Biochemist: The target is ferrous iron transport protein A, or possibly one domain of it: MRRRHRGGRRGHQHGHGKARDLYGACVGKQYTVEEVPATALLSCLGICPKSVVRKKYCYRMGGPVLLQVGSREVAVGKDIASQIIVREV

The starting binder is a nanobody, numbered sequentially rather than by an antibody scheme: QVQLQESGGGLVQAGGSLRLSCAASGSISSDVYMGWYRQAPGKQREFVAISGGTLEYVAGSVKGRFTISRDNAKNTVYLQMNSLEPEDTAVYYCNVPRGLGVYWGQGTQVTVSA

Predicted complex (target, then binder):
Amino acid sequence: MRRRHRGGRRGHQHGHGKARDLYGACVGKQYTVEEVPATALLSCLGICPKSVVRKKYCYRMGGPVLLQVGSREVAVGKDIASQIIVREV
Amino acid sequence: QVQLQESGGGLVQAGGSLRLSCAASGSISSDVYMGWYRQAPGKQREFVAISGGTLEYVAGSVKGRFTISRDNAKNTVYLQMNSLEPEDTAVYYCNVPRGLGVYWGQGTQVTVSA
């Protein structure tokens, strides 16, 4: 598979090197999902391997992670978000 | 800028119900998320619920007892609290996230007596 990207979007060094949990990942960035816990709910929400999500916000002090997944917004609790492995786009 | 005003707190017996309201002044899109947090004496502030767009989410510790809803025409978010327990005693704060920070209301006291 050839690689090609253009425009104002460029690959980041961090996107090549590190996978991390979604809960700990930086807010405001887009991520490719690499691993998810096995659950039909996440797949129905569009959160599955190779999906792209944007981490919009983290509701601290026990709150969920807010994601943009395609055209919808999804809240994922801390425990589940900690089990989702992502890599920066 | 956004100003938030909570109301509806008070003293209630265990097992009772209260409905909190948080009215936002200023320009707020219906897509902006509004949330509830609470802080019991001597404890850290903790998440309770959020509502925005079509999304509603409540913390696991209150799931099944608390419900969040929103009236976009009034720029108001509601927290319906049922089956209240003494452990729910706290100051309840409304919030709206922005940029680097969060707008907070002044809080409304909820006291649940045994």

Where do they meet?

Structural biologist: On the target's strand residues Tyr57, Tyr59, Gly63, Pro64, Leu66 and Glu73 to Ala75, plus loop residues Arg60 to Gly62 and Gly77. The nanobody uses both its framework and its CDR loops. Every structure and binding effect here, however believable, is computed rather than measured. Each variant is compared with the template, the best design up to that point.

Biochemist: The binder's own Tyr57, in CDR2, rests against the target's Pro64 and Ala75. What does Y57K do?

Structural biologist: It is strongly disfavored by the calculation, and no reliable pose emerges. A flexible, charged lysine is probably a poor substitute for a ring covering nonpolar residues.

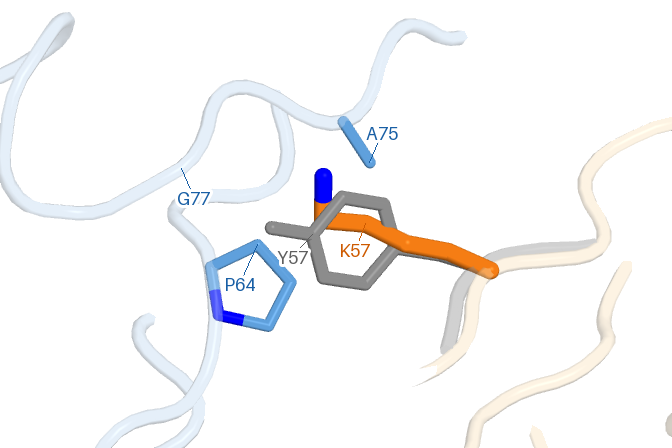
Y57K overlaid on the template's pose near target Pro64, Ala75 and Gly77, with the old side chain gray, the new one orange and target residues blue. Only one of the repeated predictions is pictured each time, with dashes for its possible hydrogen bonds; the text goes by what most predictions agree on, which may be fewer bonds.

Biochemist: Nearby in CDR2, Leu55 touches the target's Ala75. How about L55F?

Structural biologist: The calculation disfavors it and cannot place the binder with confidence. Phenylalanine keeps the nonpolar character, so its bulk or flat shape may be the difficulty.

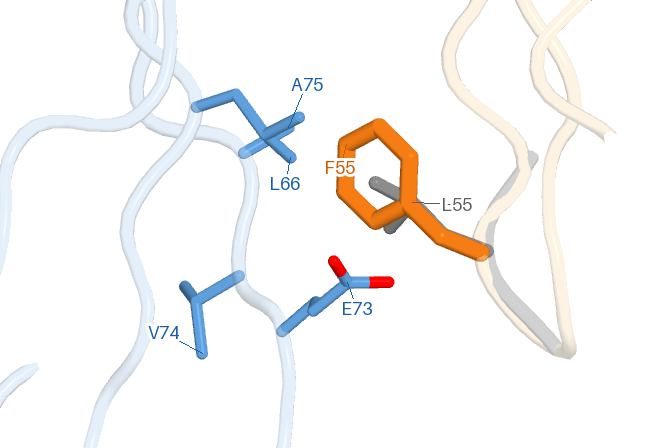
L55F overlaid on the template's pose near target Leu66, Glu73, Val74 and Ala75.

Biochemist: Leu100, in CDR3, has no lasting contact with the target. What happens with L100D?

Structural biologist: That replacement is favored, and the variant becomes the template. Asp100 makes no steady contact either, so the interface doesn't explain the gain. Aspartate may simply suit a solvent-facing position better than leucine.

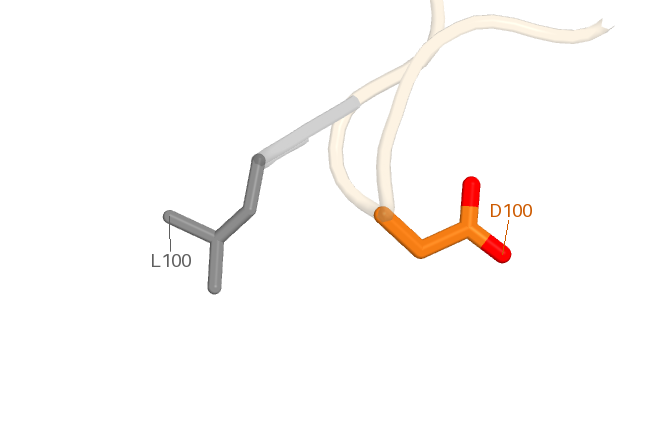
L100D with the old binder overlaid on the new pose, and no target residue near enough to draw.

Biochemist: Pro97, also in CDR3, lies against the target's Tyr57 and Tyr59. And P97L?

Structural biologist: It is disfavored by the calculation. Leucine still reaches both tyrosines, but a contact between the binder's Trp104 and the target's Met61 disappears. Proline restricts the backbone, and that may help hold CDR3 in a fitting shape.

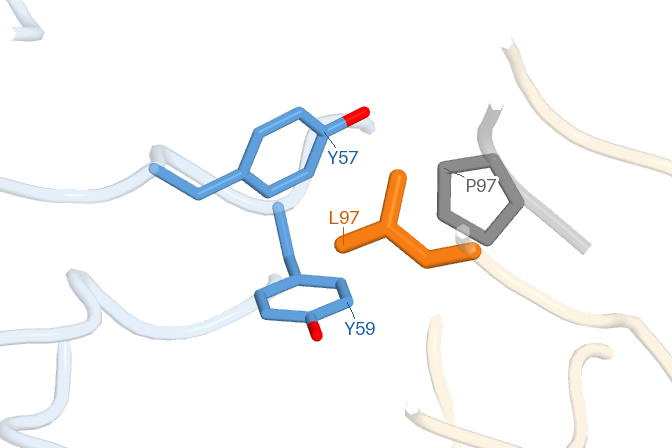
P97L beside target Tyr57 and Tyr59.

Biochemist: What if L55D puts an acid where the binder's leucine meets target Ala75?

Structural biologist: The calculation strongly disfavors that, leaving the pose uncertain. Aspartate offers little to an alanine's methyl group and could be repelled by the target's nearby Glu73. Taken with phenylalanine, this suggests that both shape and nonpolar character matter here.

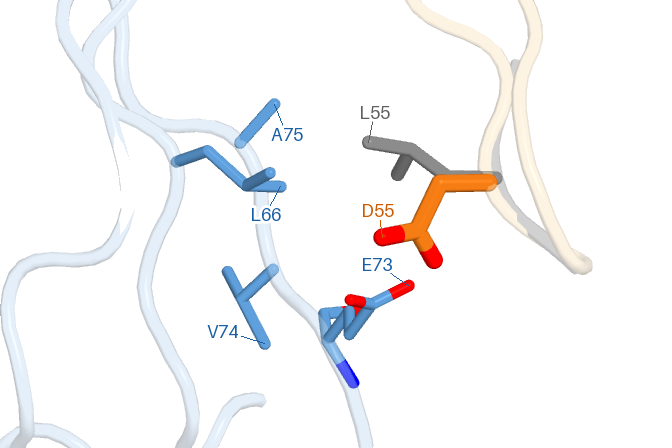
L55D overlaid on the template's pose near target Leu66, Glu73, Val74 and Ala75.

Biochemist: Y57H trades the binder's tyrosine over target Pro64 and Ala75 for another aromatic residue. How does it fare?

Structural biologist: It is heavily disfavored, although histidine still touches both residues. The contacts alone don't account for that; perhaps a smaller, more polar ring covers the patch less well.

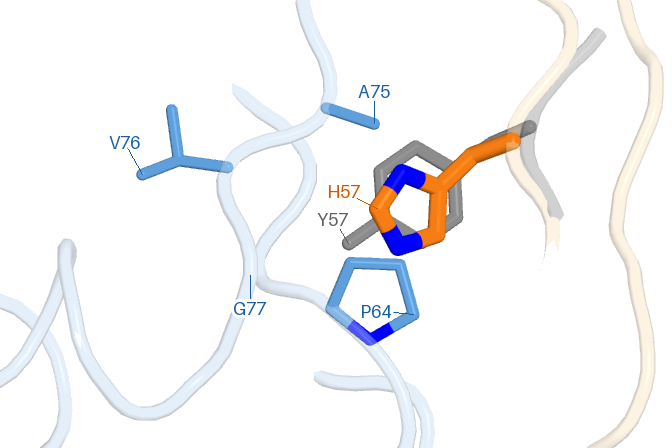
Y57H beside target Pro64, Ala75, Val76 and Gly77.

Biochemist: And Y57I, offering a purely nonpolar side chain to the same proline and alanine?

Structural biologist: Strongly disfavored by the calculation, with no dependable placement of the binder. Hydrophobicity alone seems insufficient. Aromatic faces stack well against proline rings, which branched isoleucine cannot imitate.

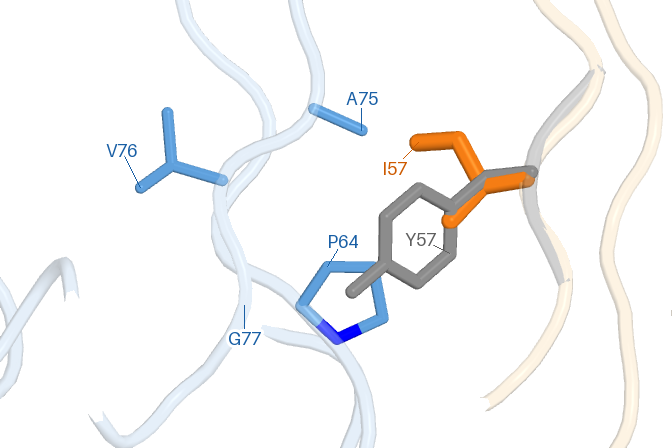
Y57I overlaid on the template's pose near target Pro64, Ala75, Val76 and Gly77.

Biochemist: What about Y57D, with a carboxylate replacing the ring at target Pro64 and Ala75?

Structural biologist: The calculation disfavors it by a wide margin, and the pose is unresolved. Aspartate is short, and shedding its water against a nonpolar surface would probably be costly.

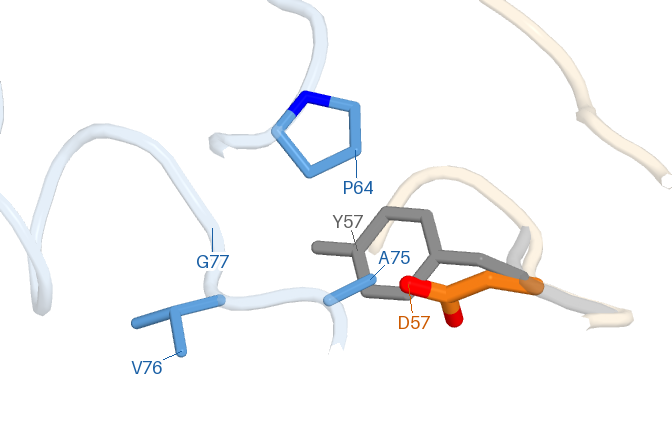
Y57D overlaid on the template's pose near target Pro64, Ala75, Val76 and Gly77.

Biochemist: Y57V gives that proline and alanine a compact nonpolar neighbor in place of tyrosine. What follows?

Structural biologist: This variant is strongly disfavored. Valine only grazes the two residues, apparently lacking the reach. The binder's Tyr33 picks up a contact with the target's Tyr59, but that evidently doesn't compensate.

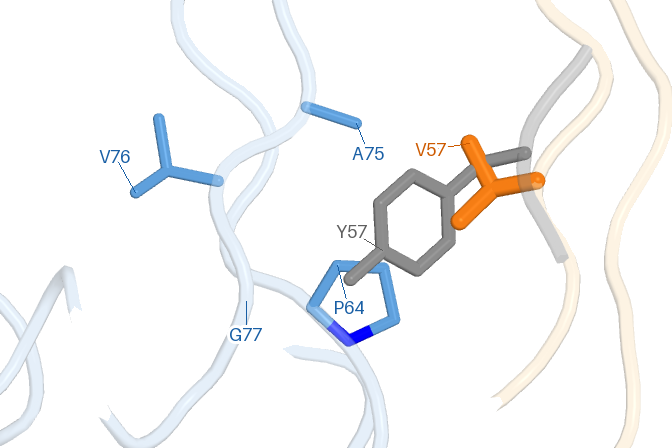
Y57V beside target Pro64, Ala75, Val76 and Gly77.

Biochemist: The binder's Pro97 sits against target Tyr57 and Tyr59, whose hydroxyls can form hydrogen bonds. What does P97E give?

Structural biologist: A variant the calculation disfavors. Glutamate touches both tyrosines and hydrogen-bonds to target Tyr57, while binder Tyr33 gains contact with Tyr59. However, binder Tyr37 loses its hydrogen bond to the backbone of target Arg60, and binder Phe47 leaves target Gly62. As with leucine, removing proline seems to unsettle contacts around the target's loop.

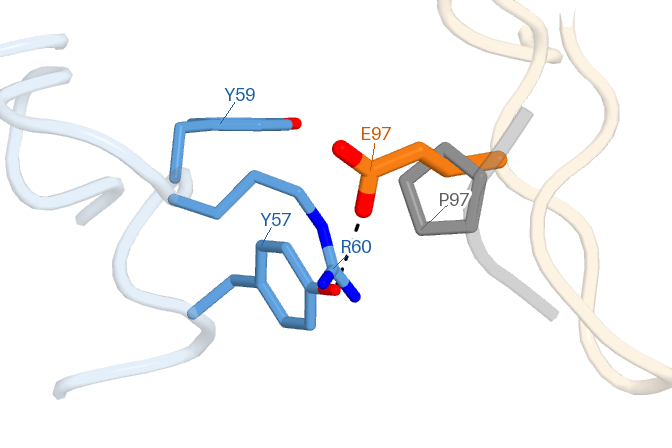
P97E beside target Tyr57, Tyr59 and Arg60.

Biochemist: Y57S keeps a hydroxyl on the binder but drops the ring lying on target Pro64 and Ala75. What is the result?

Structural biologist: It is sharply disfavored by the calculation, and no trustworthy pose results. Serine cannot put its hydroxyl where tyrosine does, and it presumably leaves the patch uncovered.

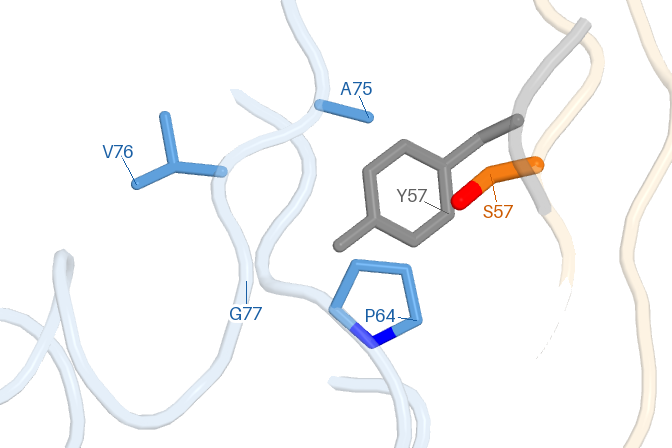
Y57S near target Pro64, Ala75, Val76 and Gly77.

Biochemist: Gly53, in CDR2, makes no consistent contact with the target. What does G53R do?

Structural biologist: The calculation favors it, so Arg53 joins Asp100 in the template. The arginine finds no steady partner on the target, leaving the reason unclear. Replacing glycine might reduce the loop's flexibility.

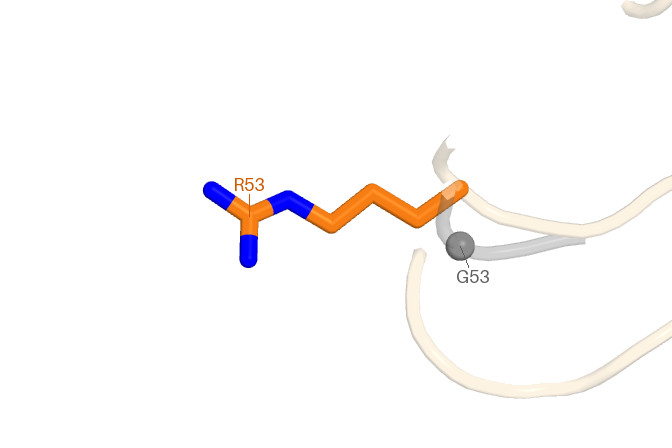
G53R, with no target residue near enough to draw.

Biochemist: How about Y57L, with leucine taking over the binder's contact with target Pro64 and Ala75?

Structural biologist: Strongly disfavored, and the binder's position is uncertain. Leucine branches farther from the backbone than isoleucine or valine, so their branching is unlikely to be the whole problem. All three lack a broad, flat face.

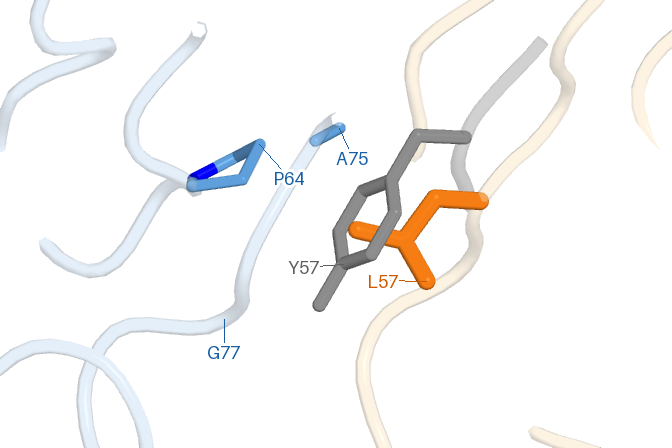
Y57L near target Pro64, Ala75 and Gly77.

Biochemist: Ile50, in CDR2, leans on the target's Tyr59. What happens with I50P?

Structural biologist: The calculation heavily disfavors it. Proline still touches Tyr59, but the binder shifts. Its Tyr33 loses target Glu73, hydrogen bond included, and its Phe47 loses a backbone-to-backbone hydrogen bond with target Met61. New contacts form, from binder Tyr33, Tyr37 and Glu56 to target Tyr57, Arg60 and Leu45 respectively. Proline lacks a backbone NH and may distort the strand leading into CDR2.

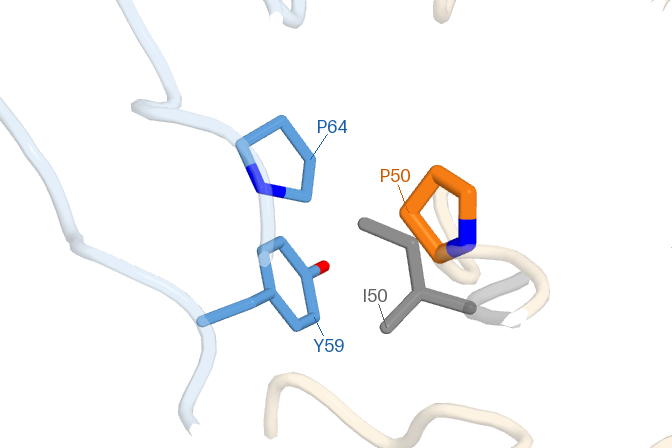
I50P beside target Tyr59 and Pro64.

Biochemist: Y57M offers a long, pliable side chain where the binder's tyrosine spans target Pro64 and Ala75. And the outcome?

Structural biologist: It is strongly disfavored by the calculation. Methionine keeps only Pro64, and the pose moves. Binder Tyr33, Tyr37 and Ile50 gain target Ala75, Tyr59 and Pro64 respectively, but Tyr33's hydrogen bond to target Glu73 breaks, and binder Tyr37 and Arg45 let go of target Met61. The tyrosine at binder position 57 may therefore help orient the whole nanobody.

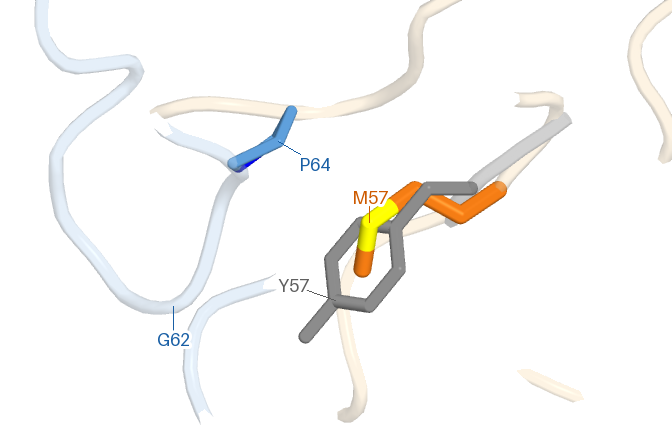
Y57M near target Gly62 and Pro64, with the old binder overlaid on the new pose.

Biochemist: Tyr33, in CDR1, touches the target's Leu66 and Glu73 and hydrogen-bonds to the glutamate. What about Y33W?

Structural biologist: The calculation disfavors it by a large margin. Tryptophan keeps those contacts and a hydrogen bond to Glu73, so they don't explain the drop. The larger ring may fit awkwardly or bond at a poorer angle.

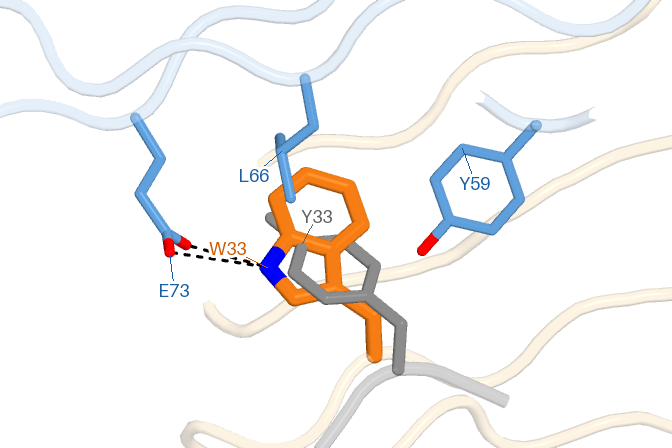
Y33W beside target Tyr59, Leu66 and Glu73.

Biochemist: Glu56, between the binder's Leu55 and Tyr57, has no stable target contact in the template. How does E56T fare?

Structural biologist: It is favored by the calculation and enters the template. Thr56 has no steady contact itself, but its neighbors gain some: Leu55 reaches target Glu73, and binder Tyr57 reaches target Gly77. Threonine suits an extended backbone and may settle this stretch against the target.

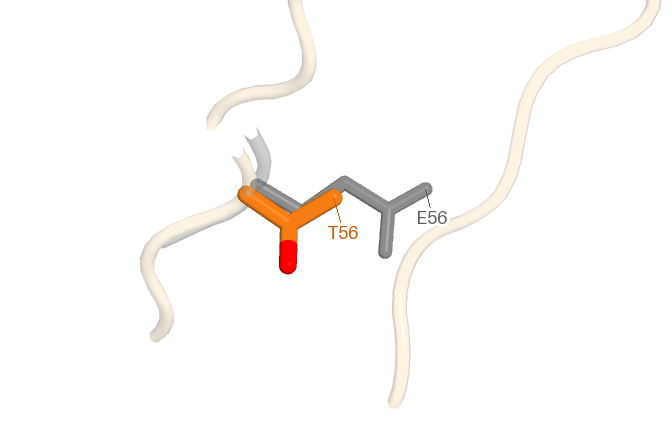
E56T, with no target residue near enough to draw.

Biochemist: Which design comes out best overall?

Structural biologist: The one carrying G53R/E56T/L100D, which is strongly favored over the start and has a confidently predicted interface. Its sequence is: QVQLQESGGGLVQAGGSLRLSCAASGSISSDVYMGWYRQAPGKQREFVAISGRTLTYVAGSVKGRFTISRDNAKNTVYLQMNSLEPEDTAVYYCNVPRGDGVYWGQGTQVTVSA

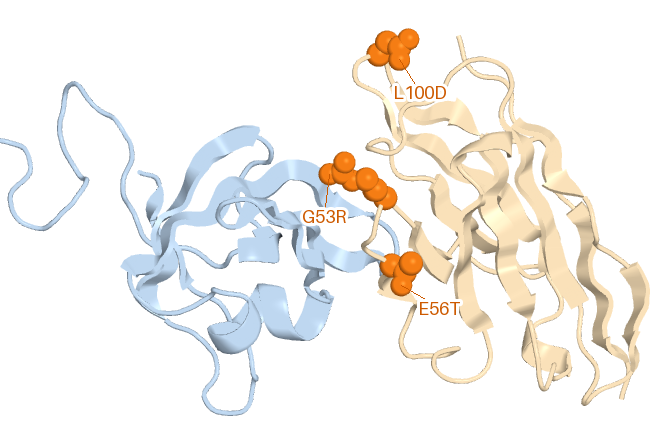
The final complex, with the target pale blue, the binder pale orange and the side chains that differ from the start as orange spheres.

Biochemist: So what does this target want from a binder?

Structural biologist: The predictions favor keeping the contact residues and adjusting their surroundings. Arg53, Thr56 and Asp100 each improve predicted binding without steadily touching the target.

At binder position 57 they favor tyrosine, spread across target Pro64, Ala75 and Gly77; phenylalanine and tryptophan are untested there. Position 55 suits a medium-sized aliphatic residue, leucine, along target Glu73 to Ala75. Position 33 suits tyrosine, meeting target Leu66 and hydrogen-bonding to Glu73. Binder Ile50 supplies nonpolar contact with target Tyr59, and the compact, rigid Pro97 meets both target tyrosines.

The framework holds the target's loop in the model, though its contact residues are not varied. Binder Tyr37 hydrogen-bonds to the Arg60 backbone and, with Arg45, touches Met61. Binder Phe47 covers Tyr59 and Gly62 to Pro64, and its backbone bonds to that of Met61.

In the binder, the predictions argue against aliphatic, charged or smaller polar residues at 57, aspartate or phenylalanine at 55, tryptophan at 33, proline at 50, and trading Pro97 for leucine or glutamate, even when the replacement brings a new hydrogen bond.